The target was a clan AA aspartic protease from a Lentimicrobiaceae bacterium, possibly a single domain of the full protein. Its binding site combined a helical stretch, rich in polar and hydrophobic side chains, with neighbouring strands and loops that carried several acidic residues.

Target sequence: MHRYIEIPINIISIEGDGFHLIAEGLINGKSARFVVDTGASRTVFDKERILDYIDNPEFSEKDGISAGIGGTDISSFIFKLEELSFGELSIKDYQAVAMDLSNVNNSYAMLNIPPVDGVIGGDLLYKHKAVISYKLKKMRLTPKQ

Starting 77-residue minibinder: SRLDMSNFSRRERRRLERHRDRINRVLRDREGERVAAQSGFFFSGRLIAVIKFRNGNILVIRIDRDGNLRLRIIKRN

Co-folded model of the target and the binder:
């Protein structure tokens, strides 16, 4: 029997019909904000902001990774993350992808929306059998066996 | 005035170009407002472009997956 966890999501409206889902998690035990994007294929972290969580990360450039956010001319980088967690769900020794998300956060800043540290994409959502409830403002995730 | 495409990616430019005349008409109606900043990104296949003017007004440009354009002006409080 698999157990699942539930975390709250915050629904941000951009001018009445552009809804963005914000979830909170922990990067190496420190609070972080994520946009949940079912249209993104990969979970990614903002390359600049991740420096607030990891001392001197080792980035390796990786071609061909698409996050569904940003343009096709944005480089992606692989790095190691000791822990990514959402509530009681913990993913240890996570191979993470970083991208420059300044376009997202610059746009959010113009709209008075706090910055995000990353985007939760389909890889994580599918792996953890995500259920998103707009009614309950929650996201359910199942730990991987 | 015309939308400055130099700060957008090639994919973003391609989406915006299809609506150039309509966007430029809105910008011409704002001729006295100088652009202070602009940025854009894709979210679930939709383009969101944000243009902040020096007076604090903001133009939000959205182009959905079907290519439908929506423009909205947010006025400074």
């Amino acid at each position: 029997m698999h157990r699942y966890i539930e975390i709250p999501i915050n629904i941000i409206s951009i001018e009445g019909d552009g809804f963005h889902l914000i979830a909170e998690g922990l990067i190496n035990g420190k609070s972080a904000r994520f946009v949940v994007d079912t249209g993104a294929s990969r979970t990614v972290f903002d390359k600049e902001r991740i420096l607030d969580y990891i001392d001197n990360p080792e980035f390796s450039e990786k071609d061909g990774i698409s996050a569904g956010i940003g343009g096709t001319d944005i480089s992606s980088f692989i790095f190691k993350l000791e822990e990514l967690s959402f509530g009681e769900l913990s993913i240890k020794d996570y191979q993470a992808v970083a991208m420059d998300l300044s376009n997202v956060n610059n746009s959010y800043a113009m709209l008075n929306i706090p910055p995000v540290d990353g985007v939760i994409g389909g890889d994580l959502l599918y792996k953890h059998k995500a259920v998103i409830s707009y009614k309950l403002k929650k996201m359910r995730l199942t730990p991987k066996q | 005035s015309r939308l400055d495409m130099s700060n957008f990616s090639r994919r973003e430019r391609r989406r915006l170009e299809r609506h150039r005349d309509r966007i430029n008409r809105v910008l011409r109606d704002r001729e006295g407002e100088r652009v202070a900043a602009q940025s854009g990104f894709f979210f679930s296949g939709r383009l969101i472009a944000v243009i902040k003017f020096r007076n604090g007004n903001i133009l939000v440009i959205r182009i959905d997956r079907d290519g439908n354009l929506r423009l909205r002006i947010i006025k400074r409080n």

All structures and binding effects described here were computed, and only experiments could confirm them. Each mutant carried one substitution in the best design so far, called the incumbent, and was compared with it.

## Mutant 1: R62Y

Binder R62, on strand 3, formed a salt bridge with target D17 and a hydrogen bond to the backbone of target I14. The R62Y variant's affinity was estimated to be far lower than the incumbent's. No reliable bound arrangement emerged, so its contacts could not be read. A rigid aromatic ring may have fitted poorly against this acidic stretch.

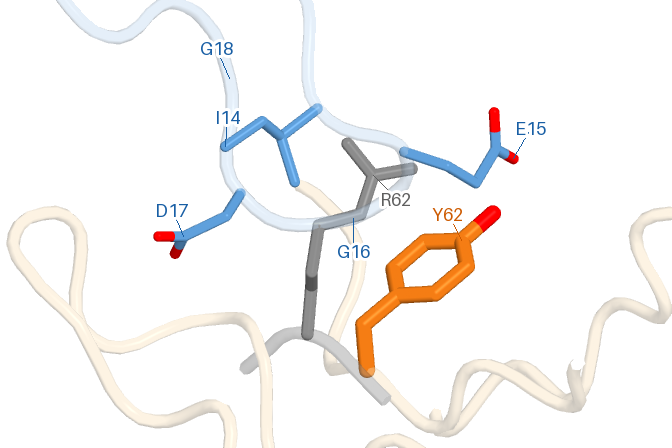
R62Y near target I14, E15 and D17, with the old side chain gray, the new one orange and target residues blue. In every panel, a dashed line is a polar contact in that particular model; only those that persist from model to model count as bonds in the text.

## Mutant 2: I58V

Binder I58, also on strand 3, grazed target M110 and L111. The I58V variant showed essentially unchanged predicted binding. Valine kept the same light contact, while binder R62 gained contact with target D17 and binder R76 hydrogen-bonded to the target M110 backbone. A slightly smaller branched side chain apparently served just as well.

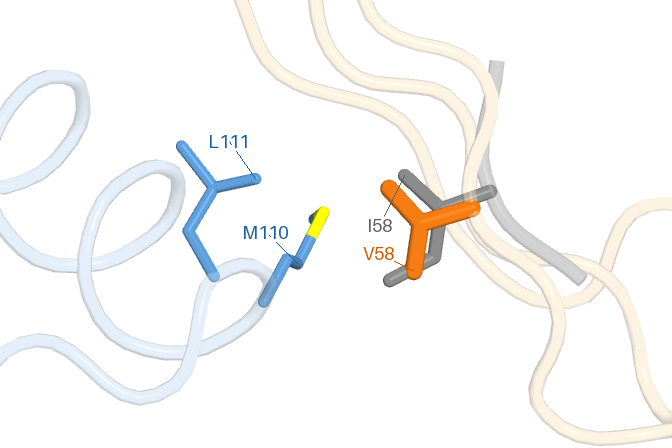
I58V beside target M110 and L111.

## Mutant 3: A37L

Binder A37, on strand 1, rested against target M110. A37L left the design an equally good binder in the model. Leucine touched the same methionine and found no new partner, which suggested that its extra hydrophobic surface went largely unused.

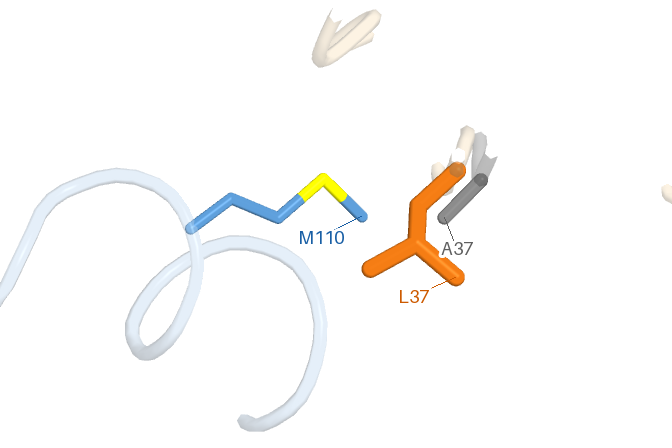
A37L beside target M110.

## Mutant 4: G67D

Binder G67, on strand 4, had no lasting contact with the target. The G67D variant's affinity was estimated to be close to the incumbent's. Aspartate also stayed clear of the target, and its charge was probably too distant to matter.

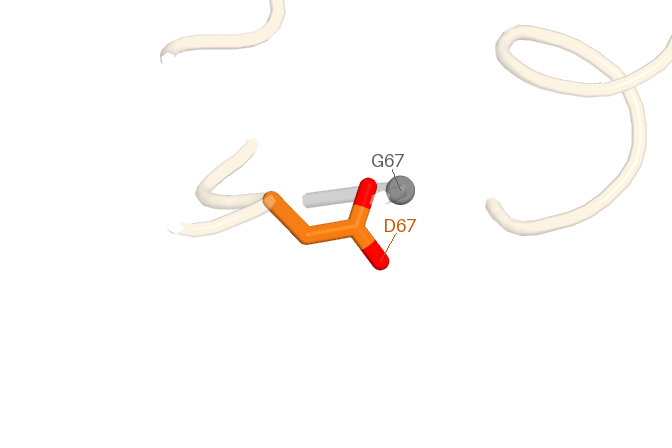
G67D, with no target residue close enough to be drawn.

## Mutant 5: I48T

Binder I48, on strand 2, brushed target H20. The I48T variant showed about the same computed binding. Threonine lost that touch, and binder F41 lost target Y108, while binder F43 gained target V104 and binder R62 settled against target I14 and D17. The original light contact had probably contributed little.

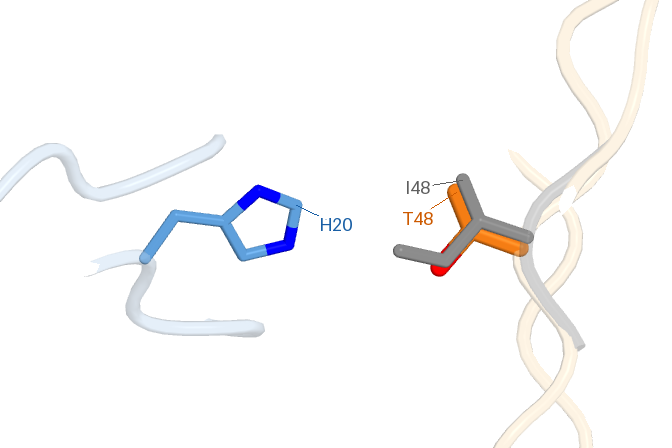
I48T near target H20.

## Mutant 6: S39L

Binder S39, on strand 1, lay against target N106 and S107, hydrogen-bonding to S107 and to the backbone of target N103. S39L was predicted to leave a much weaker binder. The model could not place it on the target with confidence. Leucine has no hydroxyl for those bonds and was probably too large for a spot so close to the target helix.

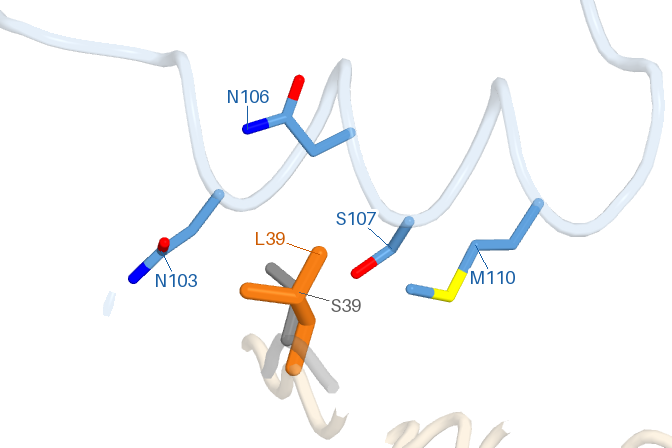
S39L among target N103, N106, S107 and M110.

## Mutant 7: F41W

Binder F41, further along strand 1, nestled among target H20, N103, V104, S107 and Y108. The F41W variant's estimated affinity fell far below the incumbent's. No dependable complex was obtained. Tryptophan is also aromatic, but its double ring likely overfilled a space that phenylalanine already occupied well.

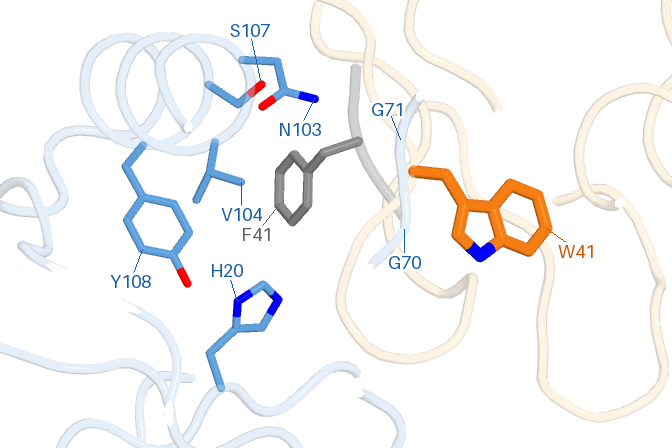
F41W among target H20, N103, V104, S107 and Y108.

## Mutant 8: R62D

This substitution reversed the charge of binder R62, the partner of target D17 and the target I14 backbone. The R62D variant showed poorer predicted binding. Aspartate made no persistent target contact, and its negative charge was plausibly repelled by target E15 and D17.

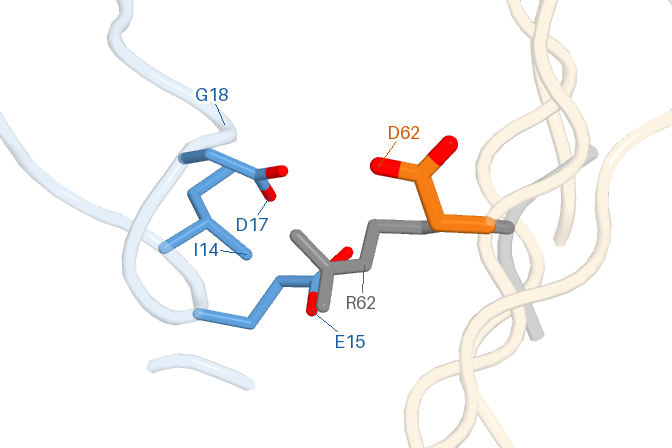
R62D near target I14, E15 and D17.

## Mutant 9: G40D

Binder G40, on strand 1, hydrogen-bonded through its backbone to target N103. G40D left a far weaker binder by the computed estimate. The position of the bound mutant was too uncertain to interpret. With the backbone so near the target, a carboxylate may have been crowded or cut off from water.

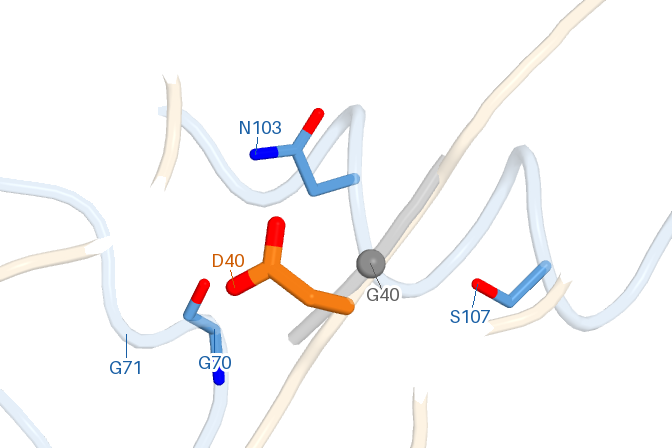
G40D near target G70, G71, N103 and S107.

## Mutant 10: G40A

The same glycine, with its backbone bond to target N103, was next given a methyl group. The G40A variant's affinity was estimated to be higher than the incumbent's, and it became the new incumbent. Alanine kept the bond, although binder F41 lost contact with target Y108. No added contact explained the gain. Alanine may have steadied the strand by restricting its backbone, while avoiding the size and charge of aspartate.

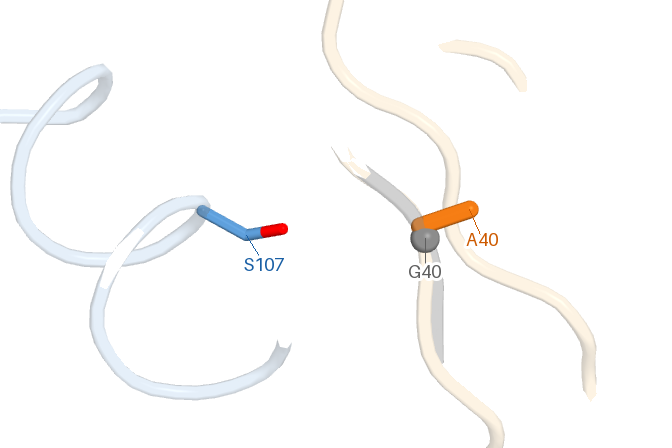
G40A near target S107.

## Mutant 11: N68R

Binder N68, on strand 4, made no consistent contact with the target. The N68R variant showed better predicted binding and was carried forward together with G40A. Arginine did not engage the target either. Elsewhere, binder I48 and R62 gained contact with target E15, binder I74 lost it, and binder I58 moved against target L111. The benefit seemed indirect, perhaps a small shift in seating or a longer-range attraction to the acidic surface.

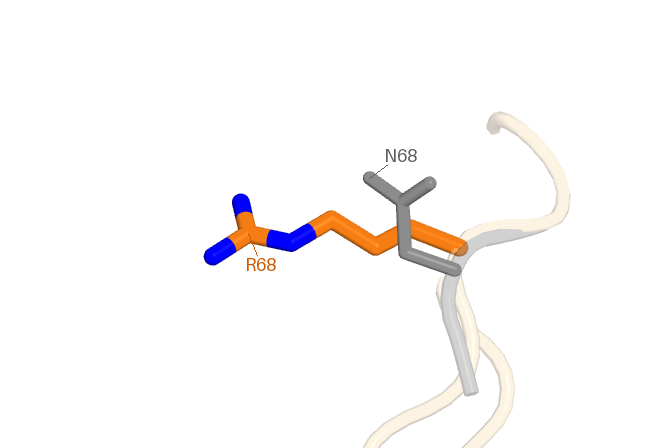
N68R, with no target residue near enough to appear.

## Mutant 12: I58M

Binder I58 now leaned on target L111. I58M was predicted to make the design a much weaker binder. Methionine reached both target M110 and L111, and contacts returned between binder F41 and target Y108 and between binder I74 and target E15. However, binder A37, V50 and I48 lost touch with target M110, S107 and E15, respectively. Since valine had been tolerated, the longer, unbranched side chain may have disturbed its neighbours' packing.

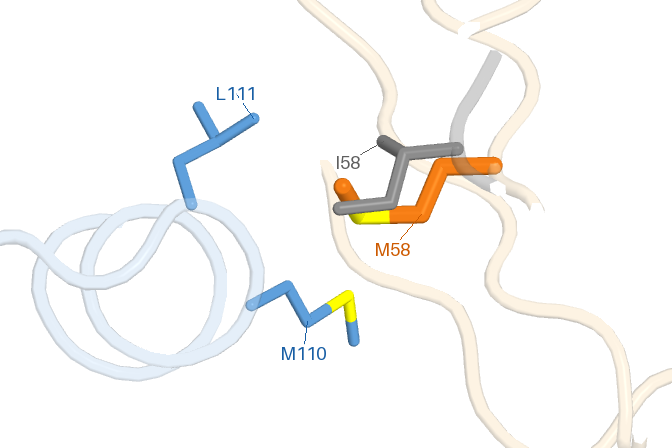
I58M beside target M110 and L111.

## Mutant 13: R70K

Binder R70, on strand 4, formed a salt bridge with target D17. The R70K variant's estimated affinity stayed near the incumbent's. Lysine preserved the bridge, while binder F43 gained contact with target I69 and binder R46 with target E15. Either positive side chain seemed adequate here.

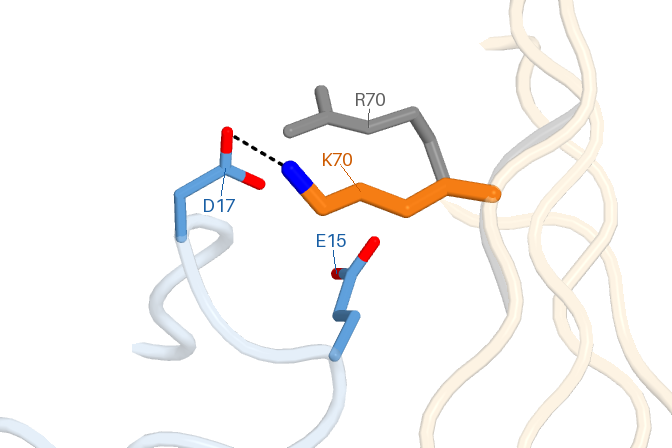
R70K near target E15 and D17.

## Mutant 14: K52H

Binder K52, on strand 2, made only glancing contact with target M110. The K52H variant showed far poorer computed binding. The model found no trustworthy way to seat it. So light a contact did not explain so large a loss, though a short, mostly neutral ring may have been a poor replacement for a flexible, positive chain.

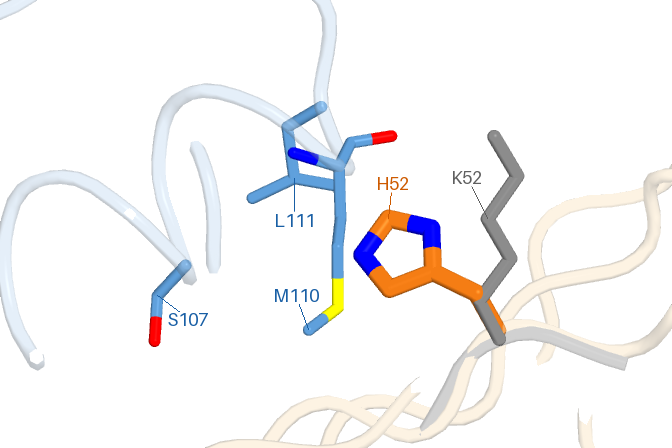
K52H laid onto the earlier design's pose, near target S107, M110 and L111.

## Mutant 15: F43L

Binder F43, on strand 1, lay across target H20, V35 and D37. F43L left an equally good binder according to the prediction. Leucine kept target H20 and D37 but lost V35. Binder F41 regained target Y108, binder I58 lost target L111, and contact with target E15 passed from binder I48 and R62 to I74. Hydrophobic bulk apparently sufficed without an aromatic ring.

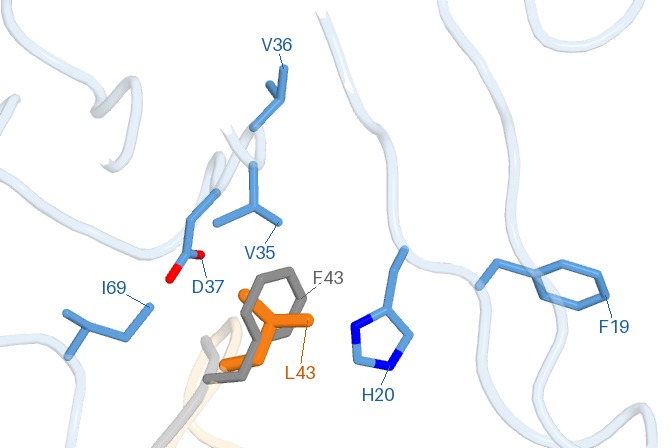
F43L beside target H20, V35 and D37.

## Mutant 16: K52E

Binder K52, at the edge of target M110, was this time given the opposite charge. The K52E variant's affinity was estimated to be lower than the incumbent's. Glutamate still skimmed the methionine, but the acidic side of the site rearranged. Binder I48 and R62 lost target E15, including the R62 salt bridge. Binder R46 formed a salt bridge with target D17, binder I48 also reached D17, and binder V60 met target G16. Both replacements at position 52 had removed a positive charge, which may have mattered more than the direct contact.

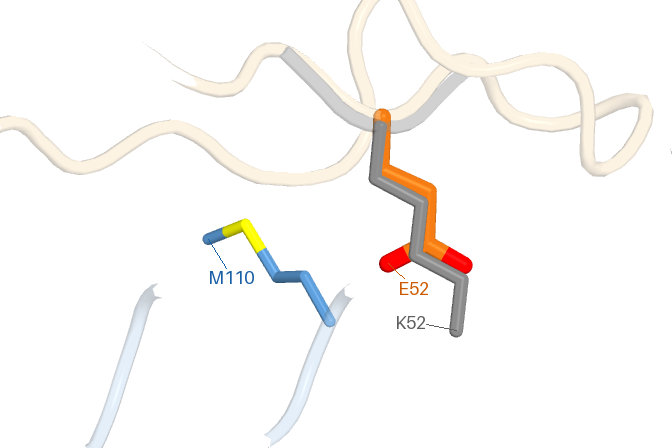
K52E beside target M110.

## Mutant 17: Q38L

Binder Q38, on strand 1, lightly touched target M110. The Q38L variant showed little change in predicted binding. Leucine's contact was just as marginal, and binder R72 lost touch with target G16. The position was probably too peripheral for added hydrophobicity to help.

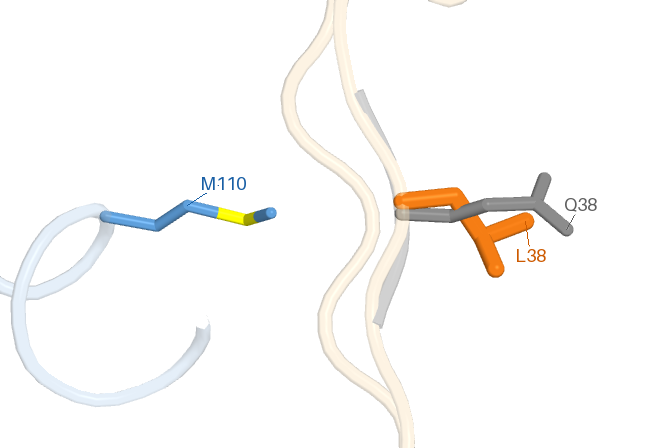
Q38L near target M110.

## Mutant 18: R62S

By this stage, binder R62 lay against target E15 and formed salt bridges with both E15 and D17. R62S was predicted to leave a stronger binder, and it joined G40A and N68R in the incumbent. Serine sat against target D17 and hydrogen-bonded to it. Binder R46 formed a salt bridge with D17 as binder R70 lost its own, binder I48 moved from target E15 to D17, and binder V60 met target G16.

Several of these shifts had also accompanied K52E, so they were unlikely to explain the gain alone. A small, neutral hydrogen-bond donor probably suited target D17 while avoiding tyrosine's bulk and aspartate's charge, although those two had been tested in the starting design.

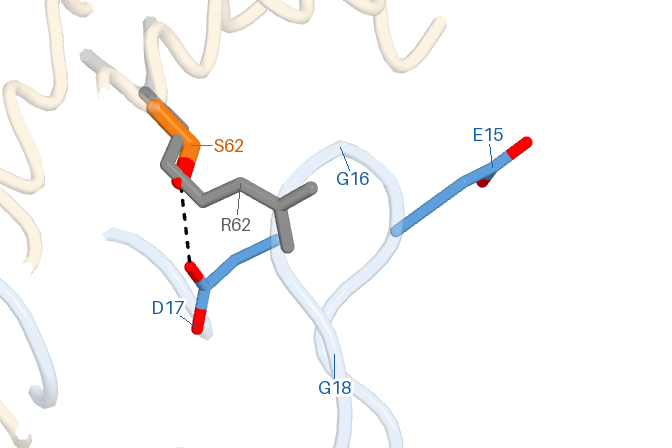
R62S near target E15, G16 and D17.

## Mutant 19: R10E

Binder R10, on helix 1, had no stable contact with the target. The R10E variant's affinity was estimated to be similar to the incumbent's. Glutamate made no lasting contact either, suggesting that charge mattered little at this position.

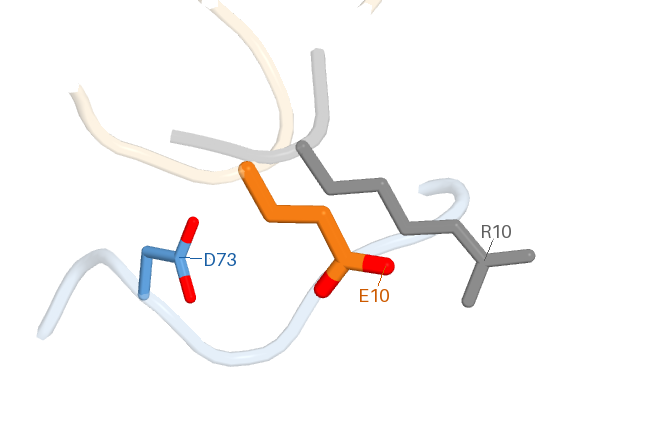
R10E near target D73.

## The final design

The best design was G40A/N68R/R62S, with predicted binding far better than that of the starting design and a confidently modelled interface.

Final sequence: SRLDMSNFSRRERRRLERHRDRINRVLRDREGERVAAQSAFFFSGRLIAVIKFRNGNILVISIDRDGRLRLRIIKRN

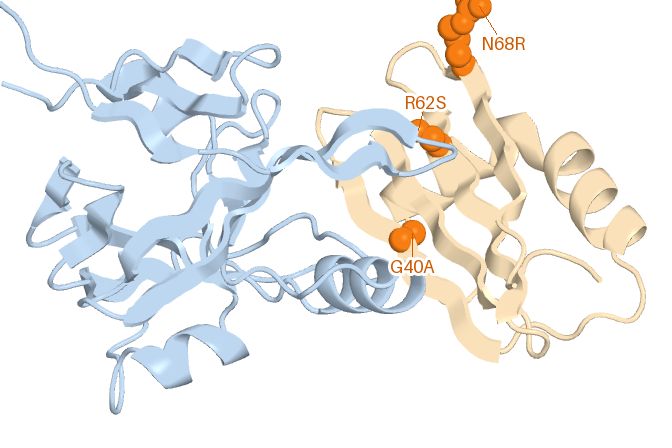
The whole final complex, with the target pale blue, the binder pale orange and the side chains that differ from the start shown as orange spheres.

## What the target wanted from a binder

The predictions favored a close fit between binder strand 1 and the target helix around N103 and S107. The best arrangement had a small hydrogen-bonding serine at binder position 39, alanine at 40 and phenylalanine at 41. Leucine, aspartate and tryptophan, respectively, were changes to avoid. Binder position 43 accepted phenylalanine or leucine against target H20 and D37, and binder S44 hydrogen-bonded to that aspartate, though it was never varied.

Target M110 and L111 were covered by binder A37, V50, K52 and I58. Here the predictions favored a branched isoleucine or valine over methionine at position 58, and lysine over histidine or glutamate at 52. Leucine at 37 or 38 brought no predicted gain.

Around target E15 and D17, the predictions favored serine at binder position 62, with positive side chains nearby at 46 and 70, and disfavored tyrosine or aspartate at 62. Arginine at binder position 68 helped without a direct contact. Overall, matching size and charge to each spot appeared to matter more than adding side-chain bulk.